# A minibinder for an Enterobacterales toprim domain-containing protein

The target was a toprim domain-containing protein from Enterobacterales.

Target sequence: LALVDKSGAVTAAQTITSHGEKRLLRGSAKRGAYHAINAPETTQSILITEGLATALSAHLIRPEALTVAAIDAGNLLYVAQVLRDKYPSAQIIIAADNDHSEGRQNTGRIAAEKAALSVSGWVALPPTDHKADWNDYHQKHGIKCATEAFNK

Starting binder sequence: SEALEVRRLAKAIYAAVKKGKFDEVFEKAVGIKEFDRNNLIRQLKFRVEYSDDPPEAKKHIKEWAKLLEAAQ

The predicted pose of the binder on its target:
């Protein structure tokens, strides 16, 4: 998988040549860099996830969308901004992690909502009363139910 | 495009909501597709809980979200 910045240029993380660079890739993703799961001919909608597994499930839910993984929650905002700049008219949906927690803030939801608000996008949150991402939801309930919940 | 039109409407909604106005913008919000309307309602509720908006604006946002939800 290649990291792509707002210009479409491959970032510093795309070349893996040594042990040090492998660790750097994991810990050094540039702001706004993302892993694209697919390359649709036209882009009318975009799904942004934190994790790669979540992106794979999101892709099955909406195969026509450009689907990308931001790698970590802190990068969701920057990836959303890069993609909004590149696709001014696209529907952008953050396929968020539900970090449901008693007595603590839902950090996955908050990060996703802030990213979505900054780019006039939406958030799809797994409808659970416990911690789950869309890969967890897909695995537990199957693709049909996951698709229905995602589009509600 | 449809997504662009919904985004333009959402921006107009935020301005109207903060002022407590229930005008043609509200009527347009009632008429959008269910998916977009549900997302808009969730965003408004999120802003009530987490934004830095003044309490008076949050009161209007909360009222707007409730009325929009009831109009479904």
């Amino acid at each position: 998988l290649a990291l792509v910045d707002k210009s479409g240029a491959v970032t510093a993380a795309q070349t893996i040549t040594s042990h040090g660079e492998k660790r750097l890739l994991r810990g050094s993703a540039k702001r706004g860099a993302y892993h694209a799961i697919n390359a649709p001919e036209t882009t009318q909608s975009i799904l942004i996830t934190e994790g790669l597994a979540t992106a794979l499930s999101a892709h099955l839910i909406r195969p026509e969308a450009l689907t990308v993984a931001a790698i970590d929650a802190g990068n969701l905002l920057y990836v959303a901004q890069v993609l909004r700049d590149k696709y001014p008219s696209a529907q952008i949906i953050i396929a968020a992690d539900n970090d449901h927690s008693e007595g603590r803030q839902n950090t996955g939801r908050i990060a996703a909502e802030k990213a979505a608000l900054s780019v006039s996008g939406w958030v799809a949150l797994p409808p659970t009363d416990h911690k789950a991402d869309w890969n967890d939801y897909h695995q537990k309930h199957g693709i049909k139910c996951a698709t229905e919940a995602f589009n509600k | 495009s449809e997504a662009l039109e919904v985004r333009r409407l959402a921006k107009a909604i935020y301005a109207a909501v903060k002022k407590g106005k229930f005008d043609e913008v509200f009527e347009k919000a009632v008429g959008i597709k269910e998916f977009d309307r549900n997302n808009l309602i969730r965003q408004l509720k999120f802003r009530v809980e987490y934004s830095d908006d003044p309490p008076e604006a949050k009161k209007h946002i909360k009222e707007w979200a409730k009325l929009l939800e009831a109009a479904q």

Binding was never measured; every structure and outcome here came from a predictive model.

## 1. Position 50

Methionine in place of the binder's Tyr50 was strongly disfavored by the calculation. The tyrosine, on helix 3, had rested against the target's Ile110, and without it no reliable complex emerged. The starting design may have depended on that ring, so it remained the parent.

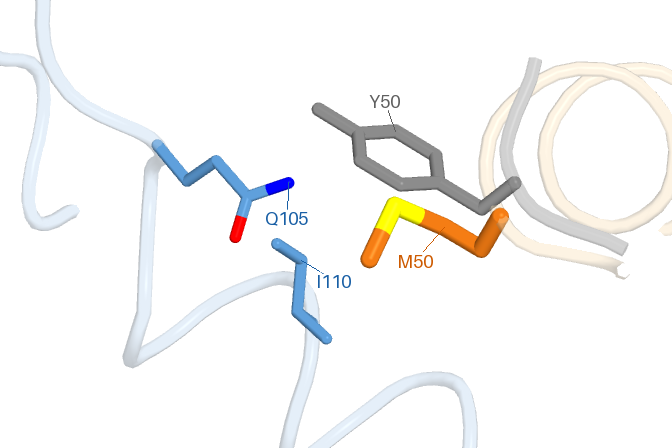
Methionine (orange) in place of Tyr50 (gray), overlaid on the parent's pose near target Gln105 and Ile110 (blue). Only one of the repeated predictions is pictured each time, with dashes for its possible hydrogen bonds; the text counts only contacts that most of the models share.

## 2. Position 46

The calculation strongly disfavored alanine in place of Phe46. One turn earlier on helix 3, this ring had covered the target's helical residues Ile110, Glu113 and Leu117. The variant could not be placed with confidence, probably because a methyl group covers so little surface.

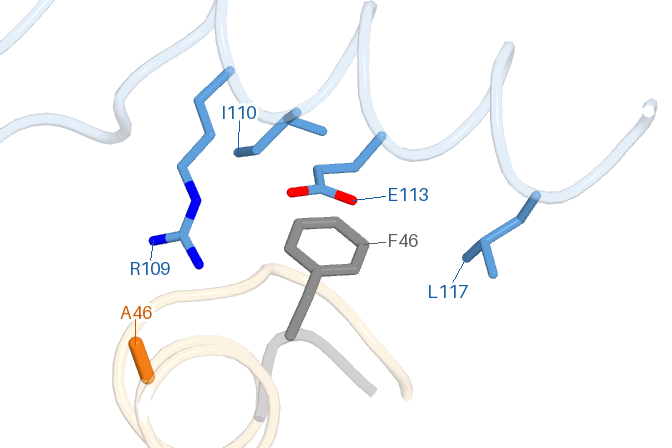
Alanine in place of Phe46, overlaid on the parent's pose near target Ile110, Glu113 and Leu117.

## 3. Position 35

Leucine in place of Phe35 was also strongly disfavored. Near the start of helix 3, the phenylalanine had nestled against the target's Ile93, Trp122 and Asn151. The variant's binding mode was uncertain, suggesting that a branched hydrophobic group could not stand in for a flat ring.

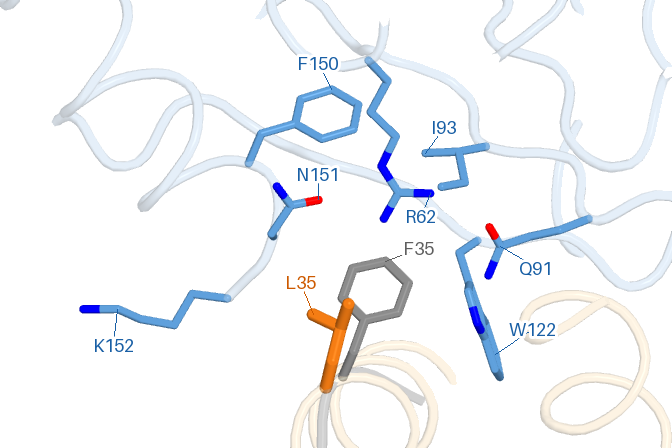
Leucine in place of Phe35, overlaid on the parent's pose near target Ile93, Trp122 and Asn151.

## 4. Position 35

With tyrosine in place of Phe35, the variant was heavily disfavored. Tyrosine adds only a hydroxyl, yet no dependable pose resulted. The site by the target's Ile93 and Trp122 may have lacked room or a hydrogen-bonding partner for it.

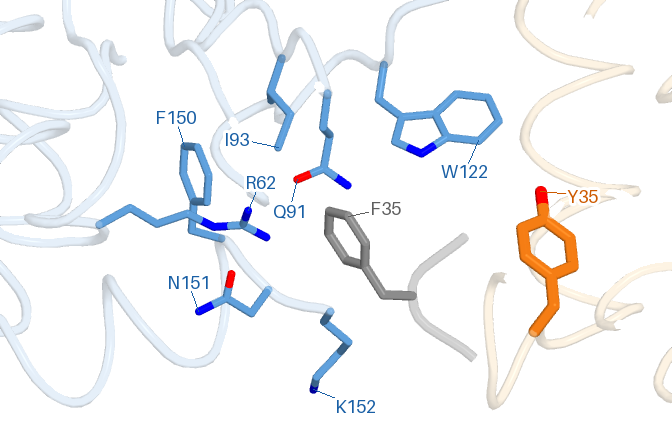
Tyrosine in place of Phe35, overlaid on the parent's pose near target Ile93, Trp122 and Asn151.

## 5. Position 32

Leucine in place of Ile32 was strongly favored by the calculation, and this variant became the parent. Neither side chain at this loop position touched the target consistently, although the binder's Phe46 gained contact with the target's Lys114. The contacts hardly explained so large a gain; leucine may have better suited the loop leading into helix 3.

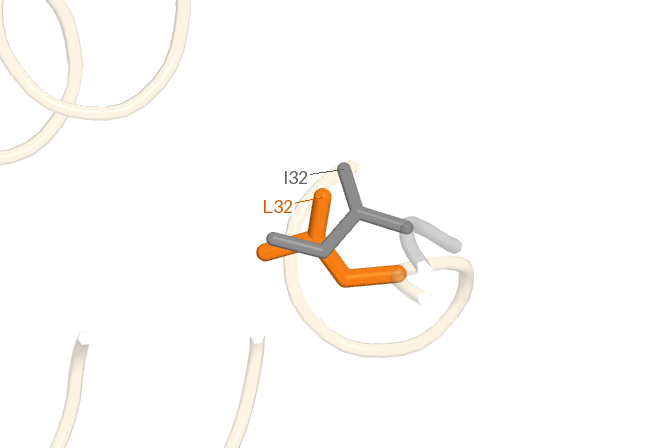
Leucine in place of Ile32, with no target residue near enough to draw.

## 6. Positions 50 and 64

Methionine in place of Tyr50, together with phenylalanine in place of Trp64, was favored, and both were carried forward. Met50 lay against the target's Ile110 as tyrosine had, while position 64, on helix 4, made no lasting target contact before or after. This variant alone could not apportion credit, but it showed that methionine's effect in variant 1 depended on the surrounding sequence.

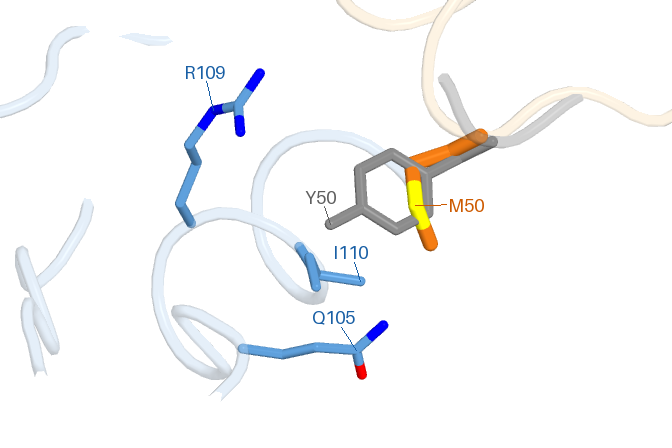
Methionine in place of Tyr50, near target Gln105, Arg109 and Ile110.

## 7. Position 35

Alanine in place of Phe35 was strongly disfavored against the new parent. Removing the ring that met the target's Ile93, Trp122 and Asn151 left no trustworthy pose. Even the improved binder apparently needed this patch filled.

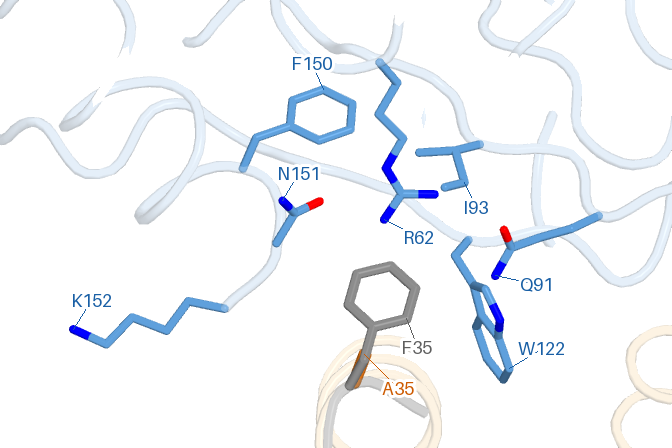
Alanine in place of Phe35, near target Ile93, Trp122 and Asn151.

## 8. Position 35

The calculation heavily disfavored histidine in place of Phe35. Histidine stayed against the target's Asn151 and hydrogen-bonded to its backbone, but lost Ile93 and Trp122. Elsewhere, the binder's Arg47 settled against the target's Leu117. These additions apparently could not repay the lost nonpolar contact.

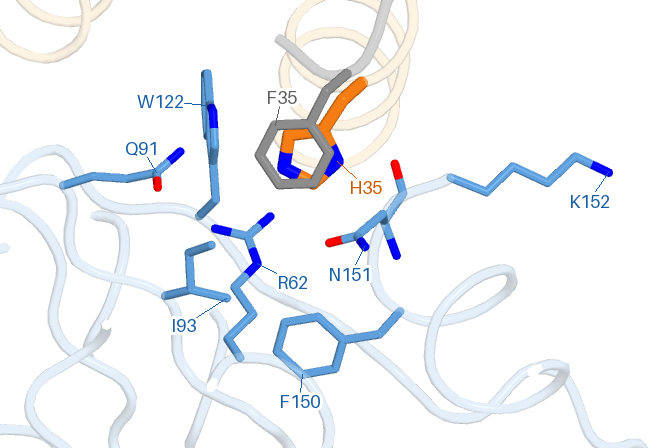
Histidine in place of Phe35, near target Ile93, Trp122 and Asn151.

## 9. Position 39

A variant with leucine in place of Asn39 was strongly disfavored. This helix 3 asparagine had leaned on the target's Trp122, and the variant yielded no convincing complex. Leucine might seem a natural partner for tryptophan, but the site may have needed the flatter, polar amide.

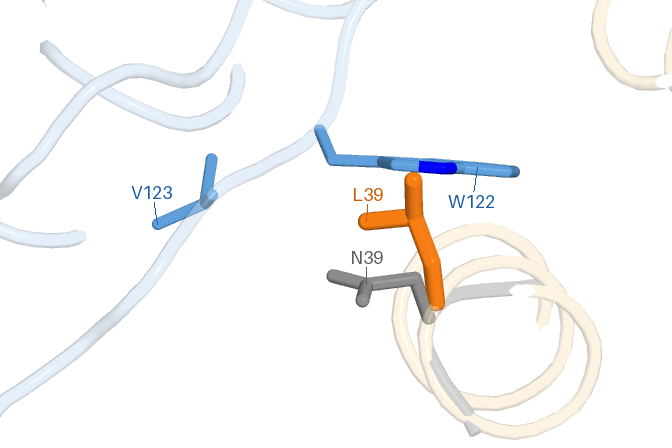
Leucine in place of Asn39, overlaid on the parent's pose near target Trp122 and Val123.

## 10. Positions 35 and 46

Tyrosine in place of Phe35 and leucine in place of Phe46 were strongly disfavored as a pair. Tyr35 kept the target's Trp122 and Asn151 but lost Ile93; Leu46 kept Glu113 and Leu117 but lost Ile110. Each thus gave up a hydrophobic partner, and either could have contributed to the decline.

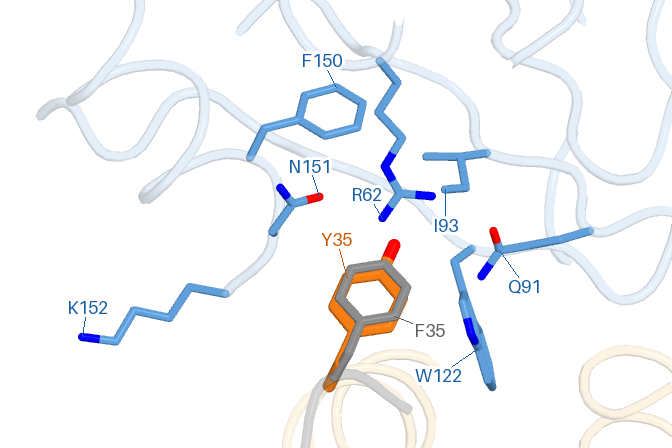
Tyrosine in place of Phe35, near target Ile93, Trp122 and Asn151.

## 11. Positions 4 and 7

Isoleucine in place of Leu4, combined with phenylalanine in place of Arg7, was disfavored. Both positions lay on helix 1. Ile4 pressed against the target's Ser89, which leucine had only grazed, and the binder's Arg47 again met Leu117.

Arg7 had lain along the target's Arg84 and Ser120 and hydrogen-bonded to the backbone of Pro88; phenylalanine kept only Ser120. Losing that bond may have outweighed relief from two neighboring positive charges, though the replacements were not separated.

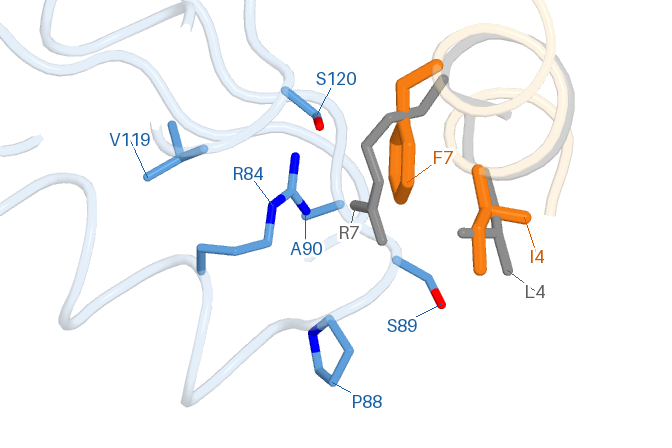
Phenylalanine in place of Arg7 and isoleucine in place of Leu4, near target Arg84, Pro88, Ser89 and Ser120.

## 12. Positions 38 and 42

The calculation strongly disfavored glutamate in place of Asn38 with tryptophan in place of Arg42. In the parent's helix 3, Asn38 had only brushed the target's Lys152, while Arg42 hydrogen-bonded to its backbone. The variant had no well-defined pose. Losing the arginine's bond was a plausible cause, but the added negative charge or bulk could also have mattered.

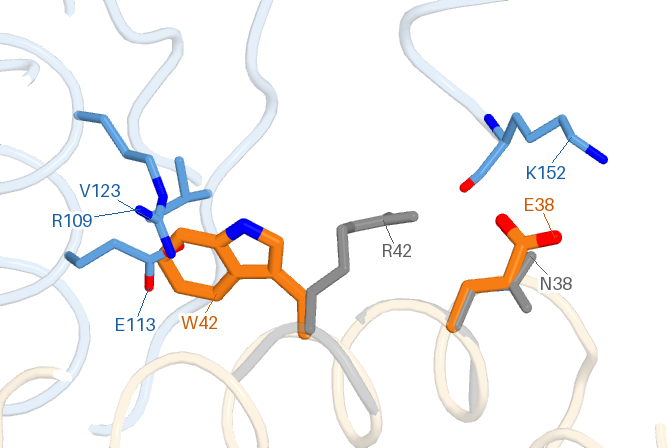
Tryptophan in place of Arg42 and glutamate in place of Asn38, overlaid on the parent's pose near target Glu113, Val123 and Lys152.

## 13. Positions 7 and 43

Tyrosine in place of Arg7, alongside phenylalanine in place of Gln43, was heavily disfavored. Tyr7 touched the target's Ser120 and Trp122 but abandoned Arg84 and Pro88. On helix 3, Phe43 retained Leu117 and Trp122 but could not reproduce glutamine's hydrogen bond to the Gly121 backbone.

The binder's Ser1 and Ala10 picked up the target's Ser89 and Trp122, respectively. However, Phe35 lost its contact with Trp122, Asp36 its hydrogen bond to that residue, and Phe46 its contact with Leu117. The new rings seemed to have displaced the established interface.

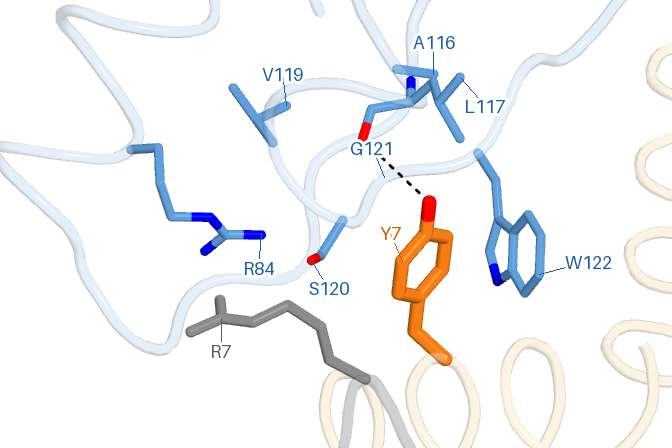
Tyrosine in place of Arg7, near target Arg84, Ser120 and Trp122.

## 14. Position 46

Lysine in place of Phe46 was strongly disfavored by the calculation. It formed a salt bridge with the target's Glu113 and still touched Leu117, but left Ile110. The binder's Glu49 lost its salt bridge to Arg109, and Arg7 lost Ser120, while Ser1 and Leu4 reached the target's Gln44. This suggested a shifted binder, with the new ion pair a poor trade for the ring.

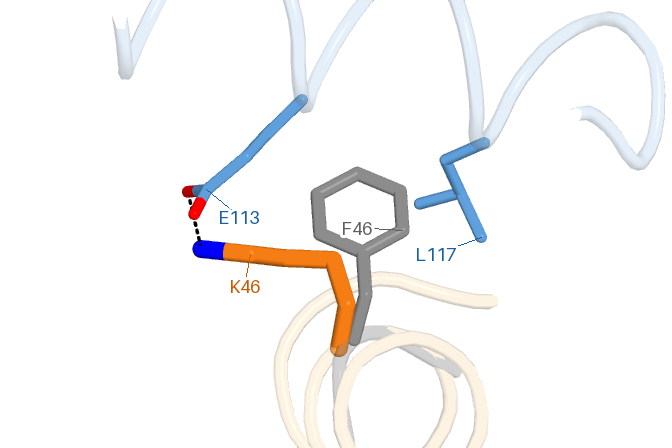
Lysine in place of Phe46, near target Glu113 and Leu117, with the parent overlaid on the variant's pose.

## 15. Positions 46 and 47

The variant with tyrosine in place of Phe46 and phenylalanine in place of Arg47 was disfavored. Tyr46 lay against the target's Arg109 and Glu113, giving up Ile110 and Leu117. Phe47 covered Leu117, which arginine had scarcely reached. The hydroxyl may have drawn the ring toward charged neighbors, though neither replacement was tested alone.

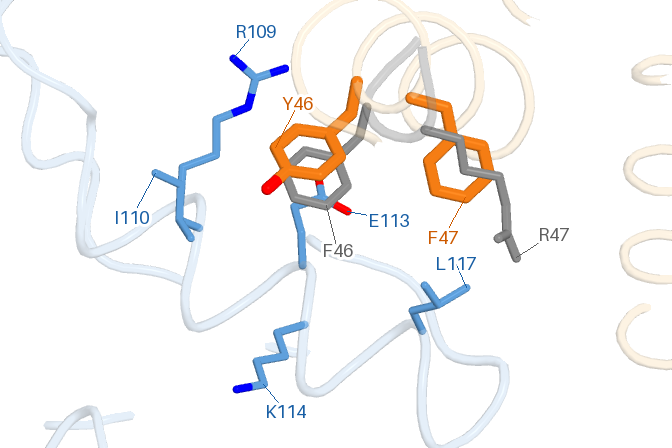
Tyrosine in place of Phe46 and phenylalanine in place of Arg47, near target Arg109, Ile110, Glu113 and Leu117.

## 16. Position 50

Tyrosine in place of Met50 was neither favored nor disfavored to any clear degree, and the parent kept methionine. Both side chains rested on the target's Ile110. Since reversing this replacement changed so little, the gain in variant 6 probably came from Phe64, perhaps through packing within the binder.

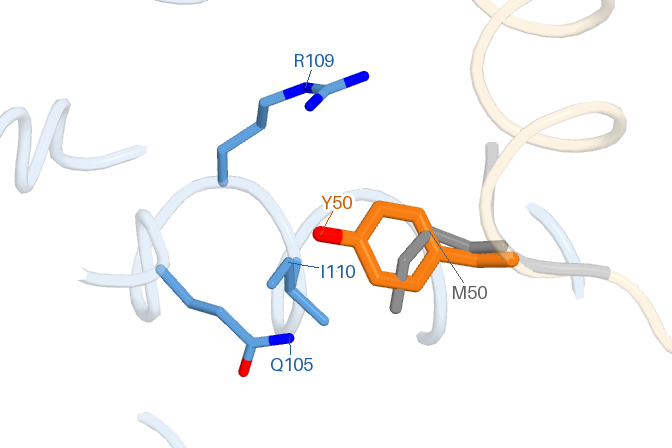
Tyrosine in place of Met50, near target Gln105, Arg109 and Ile110.

## 17. Position 7

On its own, tyrosine in place of Arg7 was strongly disfavored. It hydrogen-bonded to the backbone of the target's Ile92 and lay against Ser120, Gly121 and Trp122, while the binder's Arg47 gained Leu117. As with the other aromatic replacements here, Arg84 and Pro88 were lost, suggesting that arginine's particular attachment mattered more than new contacts.

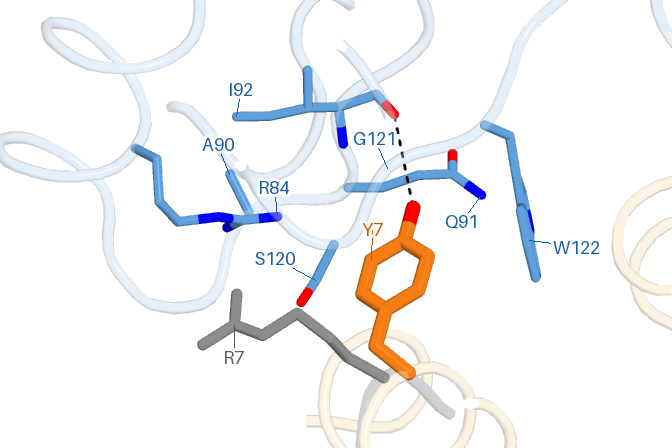
Tyrosine in place of Arg7, near target Arg84, Ile92, Ser120 and Trp122.

## What the predictions favored

The best design was variant 6, carrying Leu32, Met50 and Phe64. It was strongly favored over the start, and its interface was predicted with confidence.

Final binder sequence: SEALEVRRLAKAIYAAVKKGKFDEVFEKAVGLKEFDRNNLIRQLKFRVEMSDDPPEAKKHIKEFAKLLEAAQ

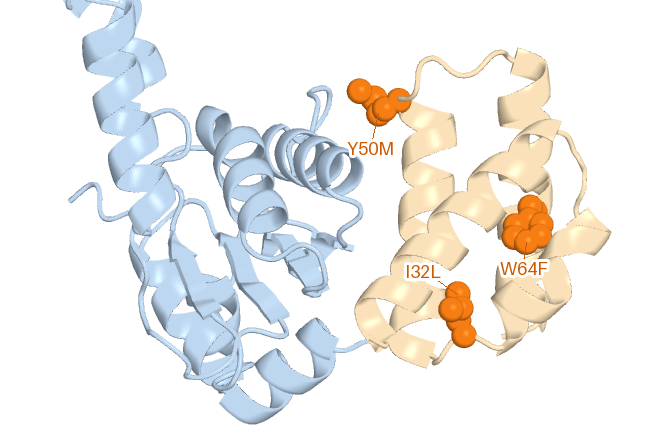
The final complex, with the target pale blue, the binder pale orange and side chains differing from the start as orange spheres.

The predictions favored two phenylalanines on helix 3: Phe35 against the target's Ile93, Trp122 and Asn151, and Phe46 against Ile110, Glu113 and Leu117. Every variant with a smaller, more polar or charged residue at either position fared worse. Position 50 accepted methionine or tyrosine against Ile110 once Leu32 and Phe64 were present, and the gains appeared to come from those two residues outside the interface.

Around the rings, the predictions favored keeping polar side chains: Asn39 against the target's Trp122, and Arg7, Arg42 and Gln43 bonding to its backbone, although the last two were replaced only in pairs. The binder's Ala3 against Gln91, Asp36 bonded to Trp122 and Glu49 paired with Arg109 completed the modelled interface but were never varied. The trades to avoid, by these calculations, were giving up a phenylalanine for a new hydrogen bond or salt bridge, and swapping the polar contacts for hydrophobic bulk.